Q: What is the target, and where does the antibody sit on it?

A: It is a Rieske domain-containing protein from Alphaproteobacteria. The binder, an antibody Fv, covers a site made mostly of loops, with a few strand residues.

Q: Here is the target sequence: MAGEWHLVAETDDIEEEDVIGVNVEGTAIAVYNVSGEFYATENICTHAFAFLSEGIVIDDIIECPVHQGRFHIPSGKPKGAPVSVALDTYATKVEDGKVYVRIDGGE

And here is the starting Fv: VH: QVQLVQSGAEVKKPGASVKVSCKASGYTFGDYVIHWVRQAPGQGLEWMGYIIPKLGIIKYNEKFKGKATMTSDTSASTAYMELSSLRSDDTAVYYCARQKDYEWVLDYWGQGTTVTVSS VL: DIVMTQSPSTLSASVGDRVTITCKASQSIDNYLAWYQQKPGKAPKLLISDTSTLESGVPSRFSGSGSGTEFTLTISSLQPDDFATYFCQQEQDQLLTFGQGTKLEIK

Predicted complex (target, then binder):
């Protein structure tokens, strides 16, 4: 079964080229505003224990605050050393100015 | 003198549950990530997941999702791991371990808790 | 997941010998590799992080080297206290994986 949608923010809570960190039932999620489109990835860098929400968004790239690993926000794919493992990504939707994230519910 | 002291050995029947505790001392419990690692008899080490006690954030190894439930009680400086629907192949030593700073490496380990599942 | 493969599985040696244990990663992990020592009935003990950085209190006869996908642990002159099982572990990704272990036995 697909997981349920979790309200995580209002669209105005996240400026363009910015990110916030949220806890959704124990899962650390980063939520990004990339040119008015909202994306979600896991909030912990794959390479080092660091929160991506404390990093820097540049266009559609998130840069980790430790070691400066870079990831493509929409896909989670790593963009070169030091990172080599992709971030998990999560579905998002916007309804009535509210941002929702779906954690894959599994079985 | 960082120390992680785990609860004692458990013998369980298939289908039962067990909750292992890991009490920390000698440091500020909420500032560090706690990992769980298992070692089946005569086997190597297998990572199960971690918990960030201060934030209630948990990452599971997918293999153990639904089997293991990690929790913590910051006021008691204690991490817990519950294993449900035990089977004989859950027989192992279960370790808690503290993460070193930013690195995916474990600098202090509990003494281990032996869980034996037999009919 | 990043698969770690150690060799040999078992190594017999005498006090005073120089021994080398090898660890291979299924993909590049740069220099992000740790070594642990485990004695029977005891928890693993961290010896080395970042390929070659000795943990406090670890004797200088232990050394680590390598990069990318191939790494070695060397004990320059074995002591009685060194007969144990050794595990490598990659530090590159939060989904921790260990080598299967190398048992170092007295000849």
């Amino acid at each position: 079964m697909a997981g349920e949608w979790h309200l995580v923010a209002e669209t105005d809570d996240i400026e363009e080229e910015d990110v916030i960190g949220v806890n959704v039932e124990g899962t650390a999620i980063a939520v990004y505003n990339v040119s008015g489109e909202f994306y979600a990835t896991e909030n912990i860098c794959t390479h080092a224990f660091a929160f991506l929400s404390e990093g820097i968004v540049i266009d559609d790239i998130i840069e980790c605050p430790v070691h400066q690993g870079r990831f493509h926000i929409p896909s989670g794919k790593p963009k070169g050393a030091p990172v080599s493992v992709a971030l998990d990504t999560y579905a998002t939707k916007v309804e009535d100015g509210k941002v929702y994230v779906r954690i894959d519910g599994g079985e | 003198q960082v120390q992680l002291v785990q609860s004692g050995a458990e013998v369980k029947k298939p289908g039962a549950s067990v909750k292992v505790s890991c009490k920390a001392s000698g440091y500020t419990f909420g500032d560090y990530v706690i990992h769980w690692v298992r070692q089946a008899p005569g086997q190597g080490l297998e990572w199960m997941g971690y918990i960030i006690p201060k934030l209630g954030i948990i990452k599971y190894n997918e293999k153990f999702k639904g089997k293991a439930t990690m929790t913590s009680d910051t006021s008691a400086s204690t991490a817990y791991m519950e294993l449900s629907s035990l089977r004989s192949d859950d027989t192992a030593v279960y370790y808690c371990a503290r993460q070193k700073d930013y690195e995916w490496v474990l600098d202090y380990w509990g003494q281990g808790t032996t869980v034996t599942v037999s009919s | 997941d990043i698969v770690m493969t150690q060799s040999p599985s078992t190594l017999s040696a005498s006090v005073g010998d120089r021994v080398t244990i090898t660890c291979k990663a299924s993909q590049s992990i740069d220099n992000y590799l740790a070594w642990y020592q485990q004695k029977p009935g005891k928890a693993p003990k961290l010896l080395i992080s970042d390929t070659s950085t000795l943990e406090s209190g670890v004797p200088s006869r232990f050394s680590g080297s390598g990069s990318g996908t191939e790494f070695t642990l060397t004990i320059s002159s074995l002591q009685p206290d060194d007969f144990a099982t050794y595990f490598c572990q990659q530090e590159q990704d939060q989904l921790l994986t260990f080598g299967q272990g190398t048992k170092l036995e007295i000849k």

How should I read the comparisons?

A: Every structure and outcome reflects how a prediction model sees the interface, and none is a laboratory measurement. Each variant is compared with the parent, the best design so far. Binder residues carry HC or LC for heavy or light chain, and unmarked residues are the target's. Numbering is sequential along each chain.

Q: What does LC D93G, in CDR-L3, do?

A: It ranks worse. The aspartate rests against target V85, and with glycine the complex cannot be placed reliably. Losing the side chain and loosening the loop could both contribute.

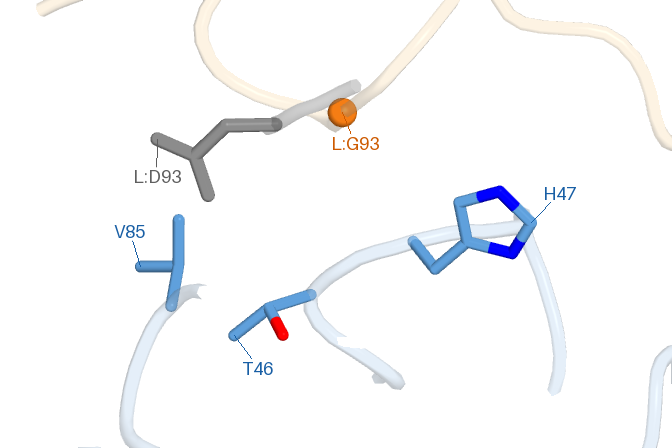
LC D93G beside target T46, H47 and V85, with the old side chain gray, the new residue orange and the target blue. The close-ups each come from a single predicted structure, whose polar contacts are dashed; the text counts only contacts that most of the models share.

Q: And LC D93N?

A: That ranks far worse, with no dependable model of the complex. Asparagine has nearly the shape of aspartate but is neutral, so the charge may matter, though the contact with nonpolar V85 does not explain why.

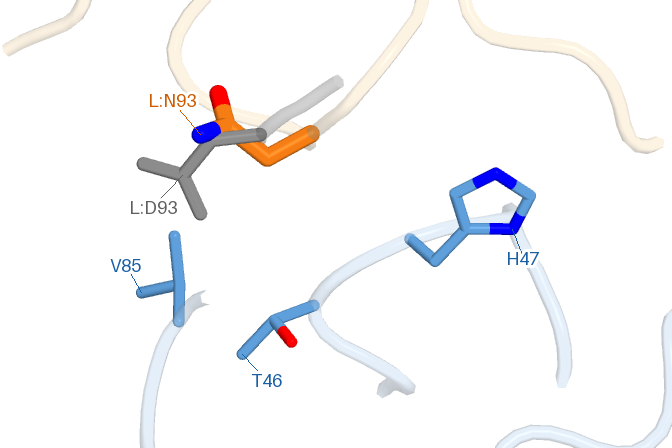
LC D93N with target T46, H47 and V85.

Q: What about HC L55T/W104R with LC E91M?

A: The combination is predicted to bind more weakly. In the parent, HC W104 of CDR-H3 lies against I44, H47, A48 and F49 and hydrogen-bonds to the backbone of T46 and H47. HC L55 touches F51 and bonds through its backbone to N23, while LC E91 only grazes H47. The variant's placement is uncertain. Arginine seems a poor substitute for a broad aromatic ring, but no change is isolated.

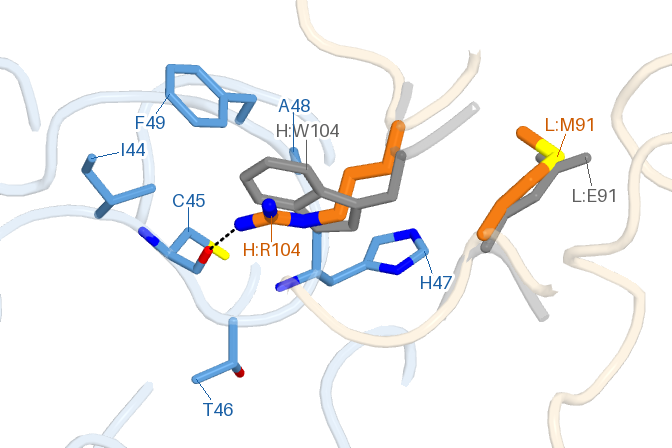
HC W104R and LC E91M along target residues I44 to F49.

Q: How does HC Y50V/I57S with LC Y32H fare?

A: It ranks far worse. In the parent's CDR-H2, HC Y50 meets I44 and HC I57 meets A28 and F51, while LC Y32 of CDR-L1 leans on H47 and hydrogen-bonds to it. The smaller replacements may leave gaps, but there is no trustworthy arrangement to inspect.

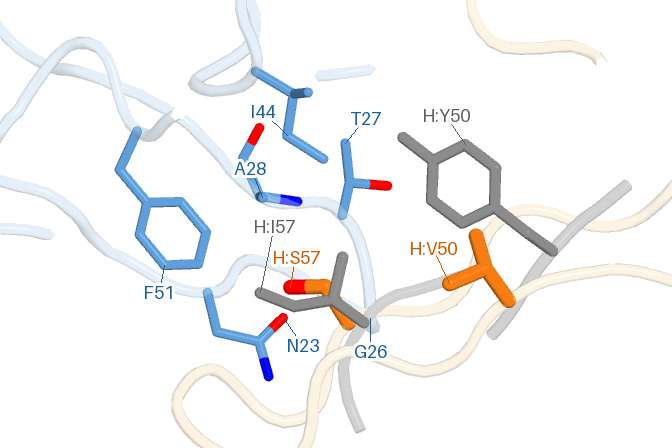
HC Y50V/I57S near target A28, I44 and F51.

Q: What happens with LC Y32W alone?

A: Predicted binding is much weaker. Tryptophan is bulkier and lacks the hydroxyl that tyrosine can offer H47. Either difference might be responsible, though the model cannot settle on a bound position that would show which.

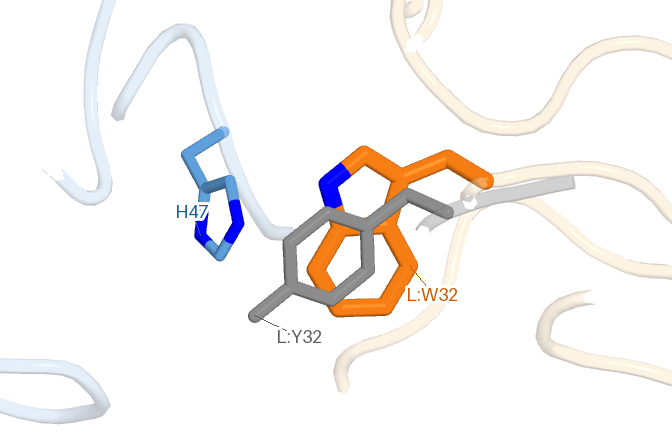
LC Y32W next to target H47.

Q: And LC D93K?

A: This is predicted to be very harmful. The residue beside V85 becomes long and positive, and the Fv's placement is again unreliable. Together with glycine and asparagine, it suggests a preference for a short acidic side chain.

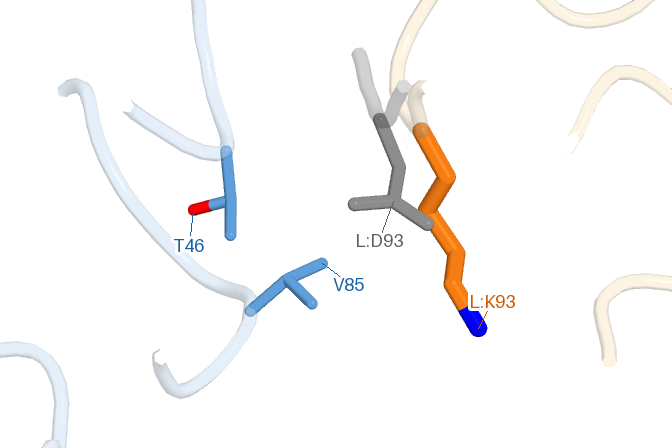
LC D93K with target T46 and V85.

Q: What does HC V33P, in CDR-H1, do?

A: It ranks better and becomes the parent. Proline sits against F49 as valine does, and neighbouring HC Y32 now reaches that ring too. Proline's restricted backbone may hold the loop in a shape that fits around the phenylalanine.

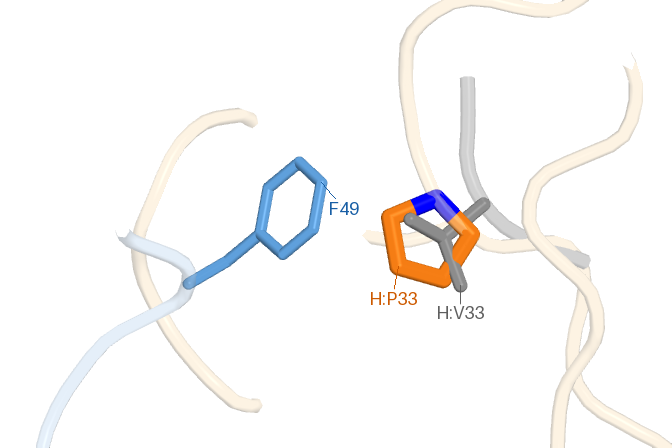
HC V33P beside target F49.

Q: How about HC I57R?

A: The variant ranks worse. Arginine trades isoleucine's contacts with A28 and F51 for a salt bridge to E42 and contact with I44. Meanwhile HC Y50 loses I44, HC I58 loses its backbone hydrogen bond with G26, and LC Q92 bonds to H47 through its backbone instead of its side chain. The new charge pair apparently fails to repay the disturbance to CDR-H2.

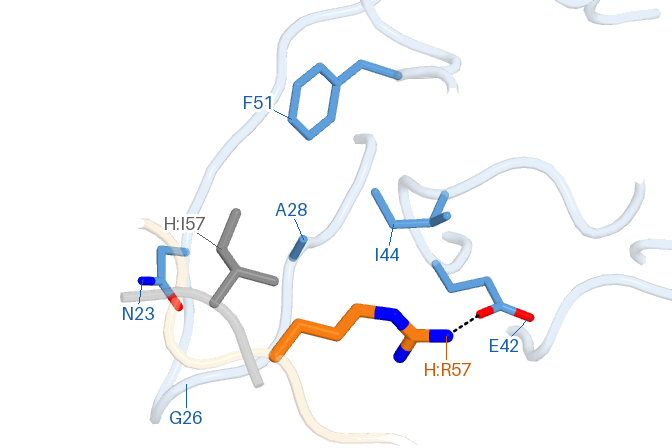
HC I57R among target G26, A28, E42, I44 and F51.

Q: What of HC Y32W/W104L with LC D93T?

A: Together they are predicted to bind far more weakly. HC W32 keeps the contact with F49, and LC T93 touches T46 as well as V85. HC L104, however, only brushes H47, A48 and F49, and lacks tryptophan's hydrogen bonds. Elsewhere, CDR-H2 contacts with I44 and F51 are lost, while the light chain gains some with S84 and H67. The missing tryptophan is a plausible cause, though its effect is not separated from the others.

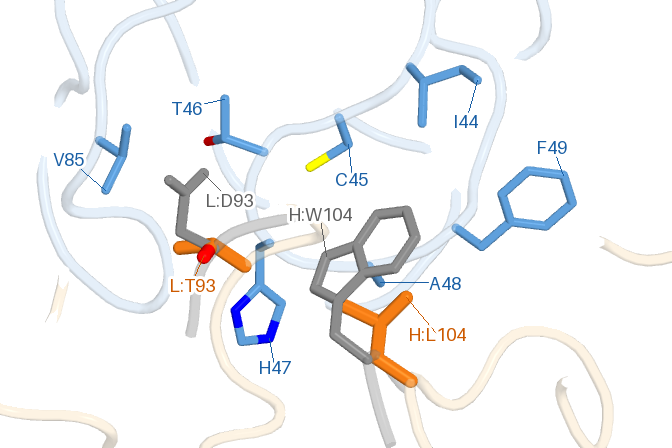
HC W104L and LC D93T with target I44 to F49 and V85.

Q: And LC Y32L?

A: The prediction is that it is harmful. Leucine's side chain cannot hydrogen-bond and scarcely reaches H47. Farther away, HC Y50 leaves I44 and HC K59 loses its salt bridges to E42 and D88, so a polar partner for H47 may help seat the whole Fv.

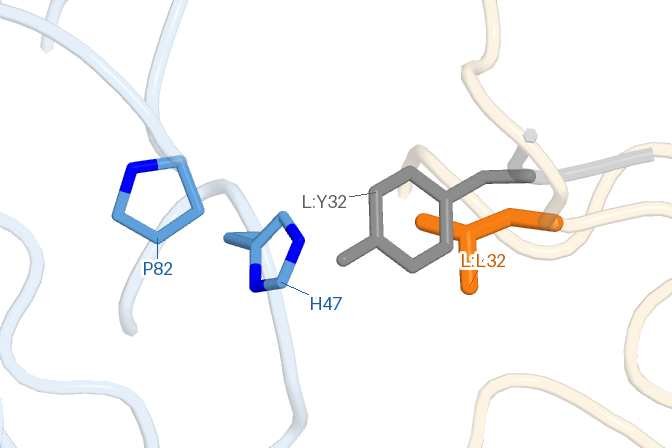
LC Y32L near target H47 and P82.

Q: What does HC D101G, in CDR-H3, do?

A: It is predicted to be harmless, ranking about level, and is not carried forward. Both aspartate and glycine only skim F49, so this side chain probably adds little to the interface.

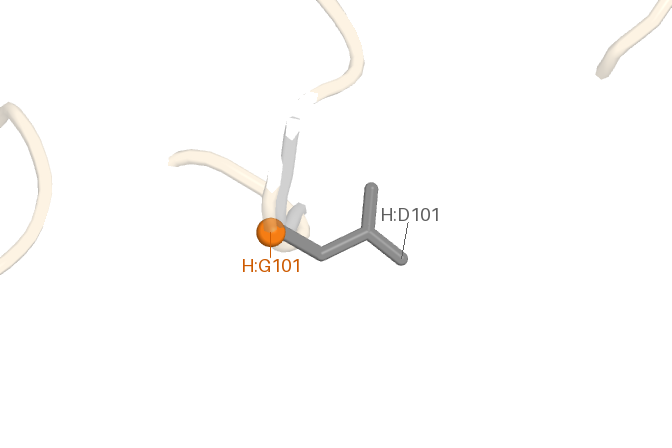
HC D101G, with no target residue near enough to draw.

Q: How does HC I58R compare?

A: It ranks better and joins HC V33P in the parent. Either residue makes a backbone-to-backbone hydrogen bond with G26, and HC I57 slips away from F51, so the contacts do not explain the gain. Arginine may simply suit a position whose side chain has little to do with the target.

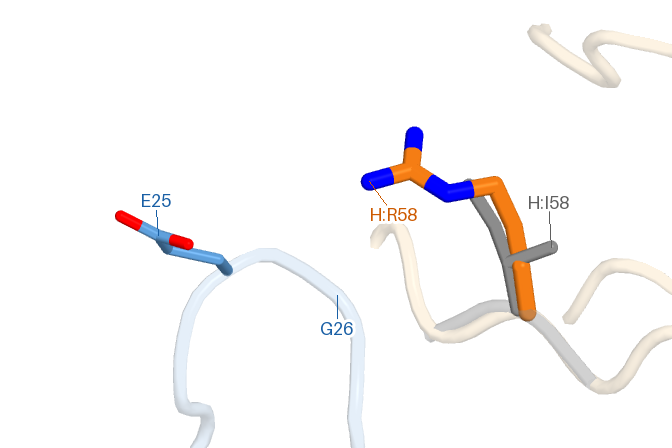
HC I58R beside target E25 and G26.

Q: What about HC L55N with LC Y32S/D93Y?

A: This set ranks far worse. HC N55 keeps the backbone bond to N23 but gives up F51, LC S32 hardly reaches H47, and LC Y93 lies against T46 as well as V85. HC W104 loses its bond to T46 and its packing with H47, and LC Q92 loses its bond to H47. The hold on that loop seems to loosen, though no single change can be blamed.

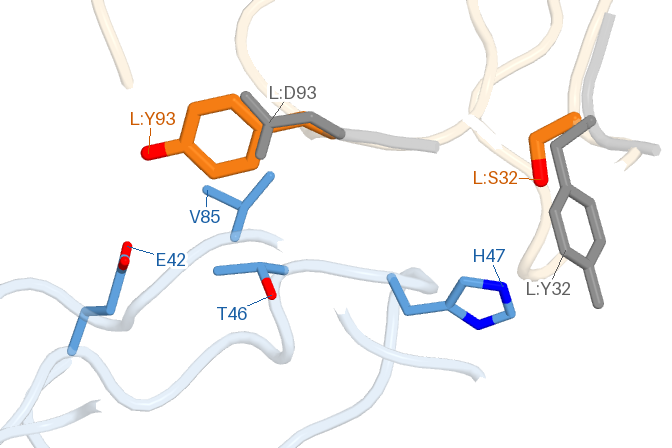
LC Y32S/D93Y with target E42, T46, H47 and V85.

Q: And LC Q92R, in CDR-L3?

A: It is predicted to bind much more weakly. Arginine preserves glutamine's hydrogen bonds to S84 and the P82 backbone, but not the one to H47. The links from HC Y50 to I44, HC K59 to E42 and HC W104 to T46 also go. A longer, positive side chain may shift the Fv out of register.

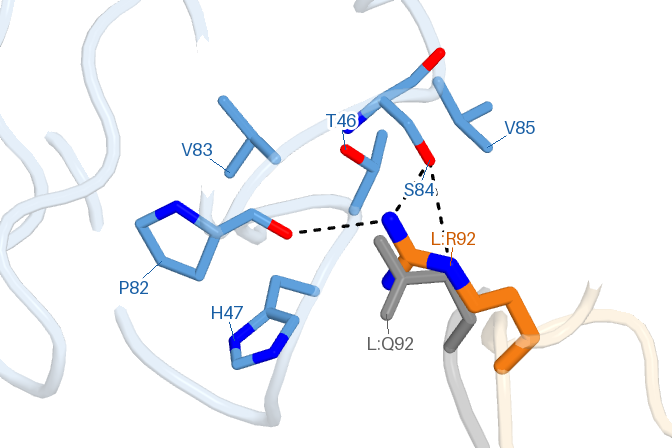
LC Q92R among target H47, P82, S84 and V85.

Q: Where does HC P33L/W104I with LC D93K stand?

A: It ranks far worse, so the parent is unchanged. In the parent, HC P33 sits against F49, HC W104 covers much of the stretch from I44 to F49, and LC D93 touches V85. The variant yields no reliable complex to compare. Isoleucine has neither tryptophan's ring nor its side-chain hydrogen-bond donor, but LC D93K alone is predicted to be very harmful in the starting design, so the share of the heavy-chain changes is unclear.

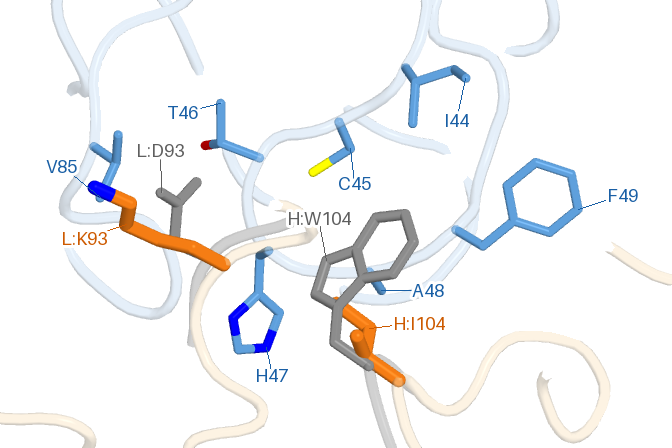
HC W104I and LC D93K with target I44 to F49 and V85.

Q: What happens with HC Y50F/G56S and LC Y32D?

A: The variant is predicted to bind more tightly, and all its changes are kept. HC F50 holds the I44 contact without a hydroxyl, and HC S56, like glycine, is marginal to N23 and G26. LC D32 hydrogen-bonds to H47, which the tyrosine in this parent only rests against. HC I57 regains F51, and LC Q94 exchanges its bond to E42 for bonds to the backbone of I44 and C45. A carboxylate is a natural partner for histidine, but the credit belongs to the set.

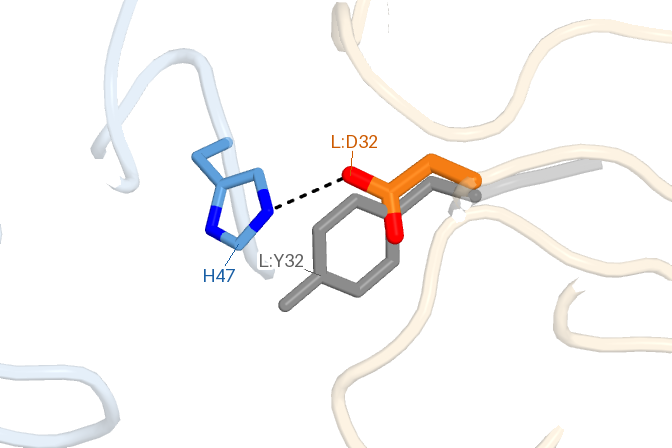
LC Y32D next to target H47.

Q: Which design is best overall?

A: That last one, carrying HC V33P/Y50F/G56S/I58R and LC Y32D. It ranks far better than the start, and its interface is predicted with confidence. Its sequence is: VH: QVQLVQSGAEVKKPGASVKVSCKASGYTFGDYPIHWVRQAPGQGLEWMGFIIPKLSIRKYNEKFKGKATMTSDTSASTAYMELSSLRSDDTAVYYCARQKDYEWVLDYWGQGTTVTVSS VL: DIVMTQSPSTLSASVGDRVTITCKASQSIDNDLAWYQQKPGKAPKLLISDTSTLESGVPSRFSGSGSGTEFTLTISSLQPDDFATYFCQQEQDQLLTFGQGTKLEIK

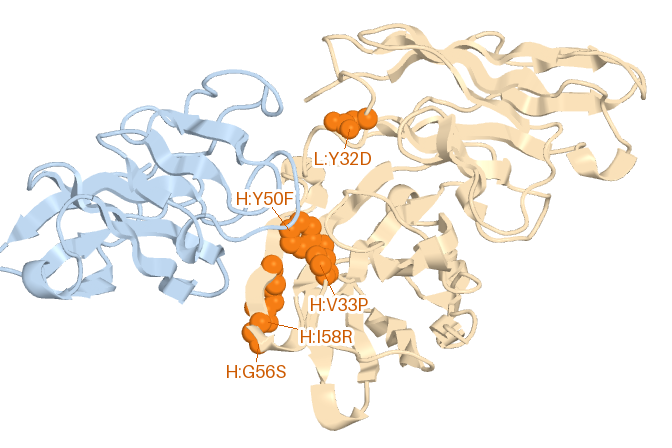
The whole final complex, with the target pale blue, the binder pale orange and side chains that differ from the start as orange spheres.

Q: So what does this target want from a binder?

A: The predictions favor close cover of the loop from I44 to F51. At its centre is HC W104, offering a broad ring and a hydrogen-bond donor. Every variant replacing it ranks worse, though each also carries other changes. Around it, the favored side chains are aromatic or nonpolar: HC Y32, HC P33 and HC I52 against F49, HC F50 against I44, and HC L55 and HC I57 against F51.

The other favored contacts are largely polar. HC K59 pairs with E42 and D88, and HC R58 holds G26 through its backbone. LC Q92 bonds to P82 and S84, LC Q94 bonds to the loop's backbone, and aspartate is preferred at LC 93. At LC 32, facing H47, tyrosine outranks leucine and tryptophan, and aspartate is part of the best combination.

The predictions argue against shrinking the central hydrophobic side chains, removing the acid at LC 93, or putting arginine at HC 57 or LC 92. A new contact, even a salt bridge, has to be weighed against those it displaces.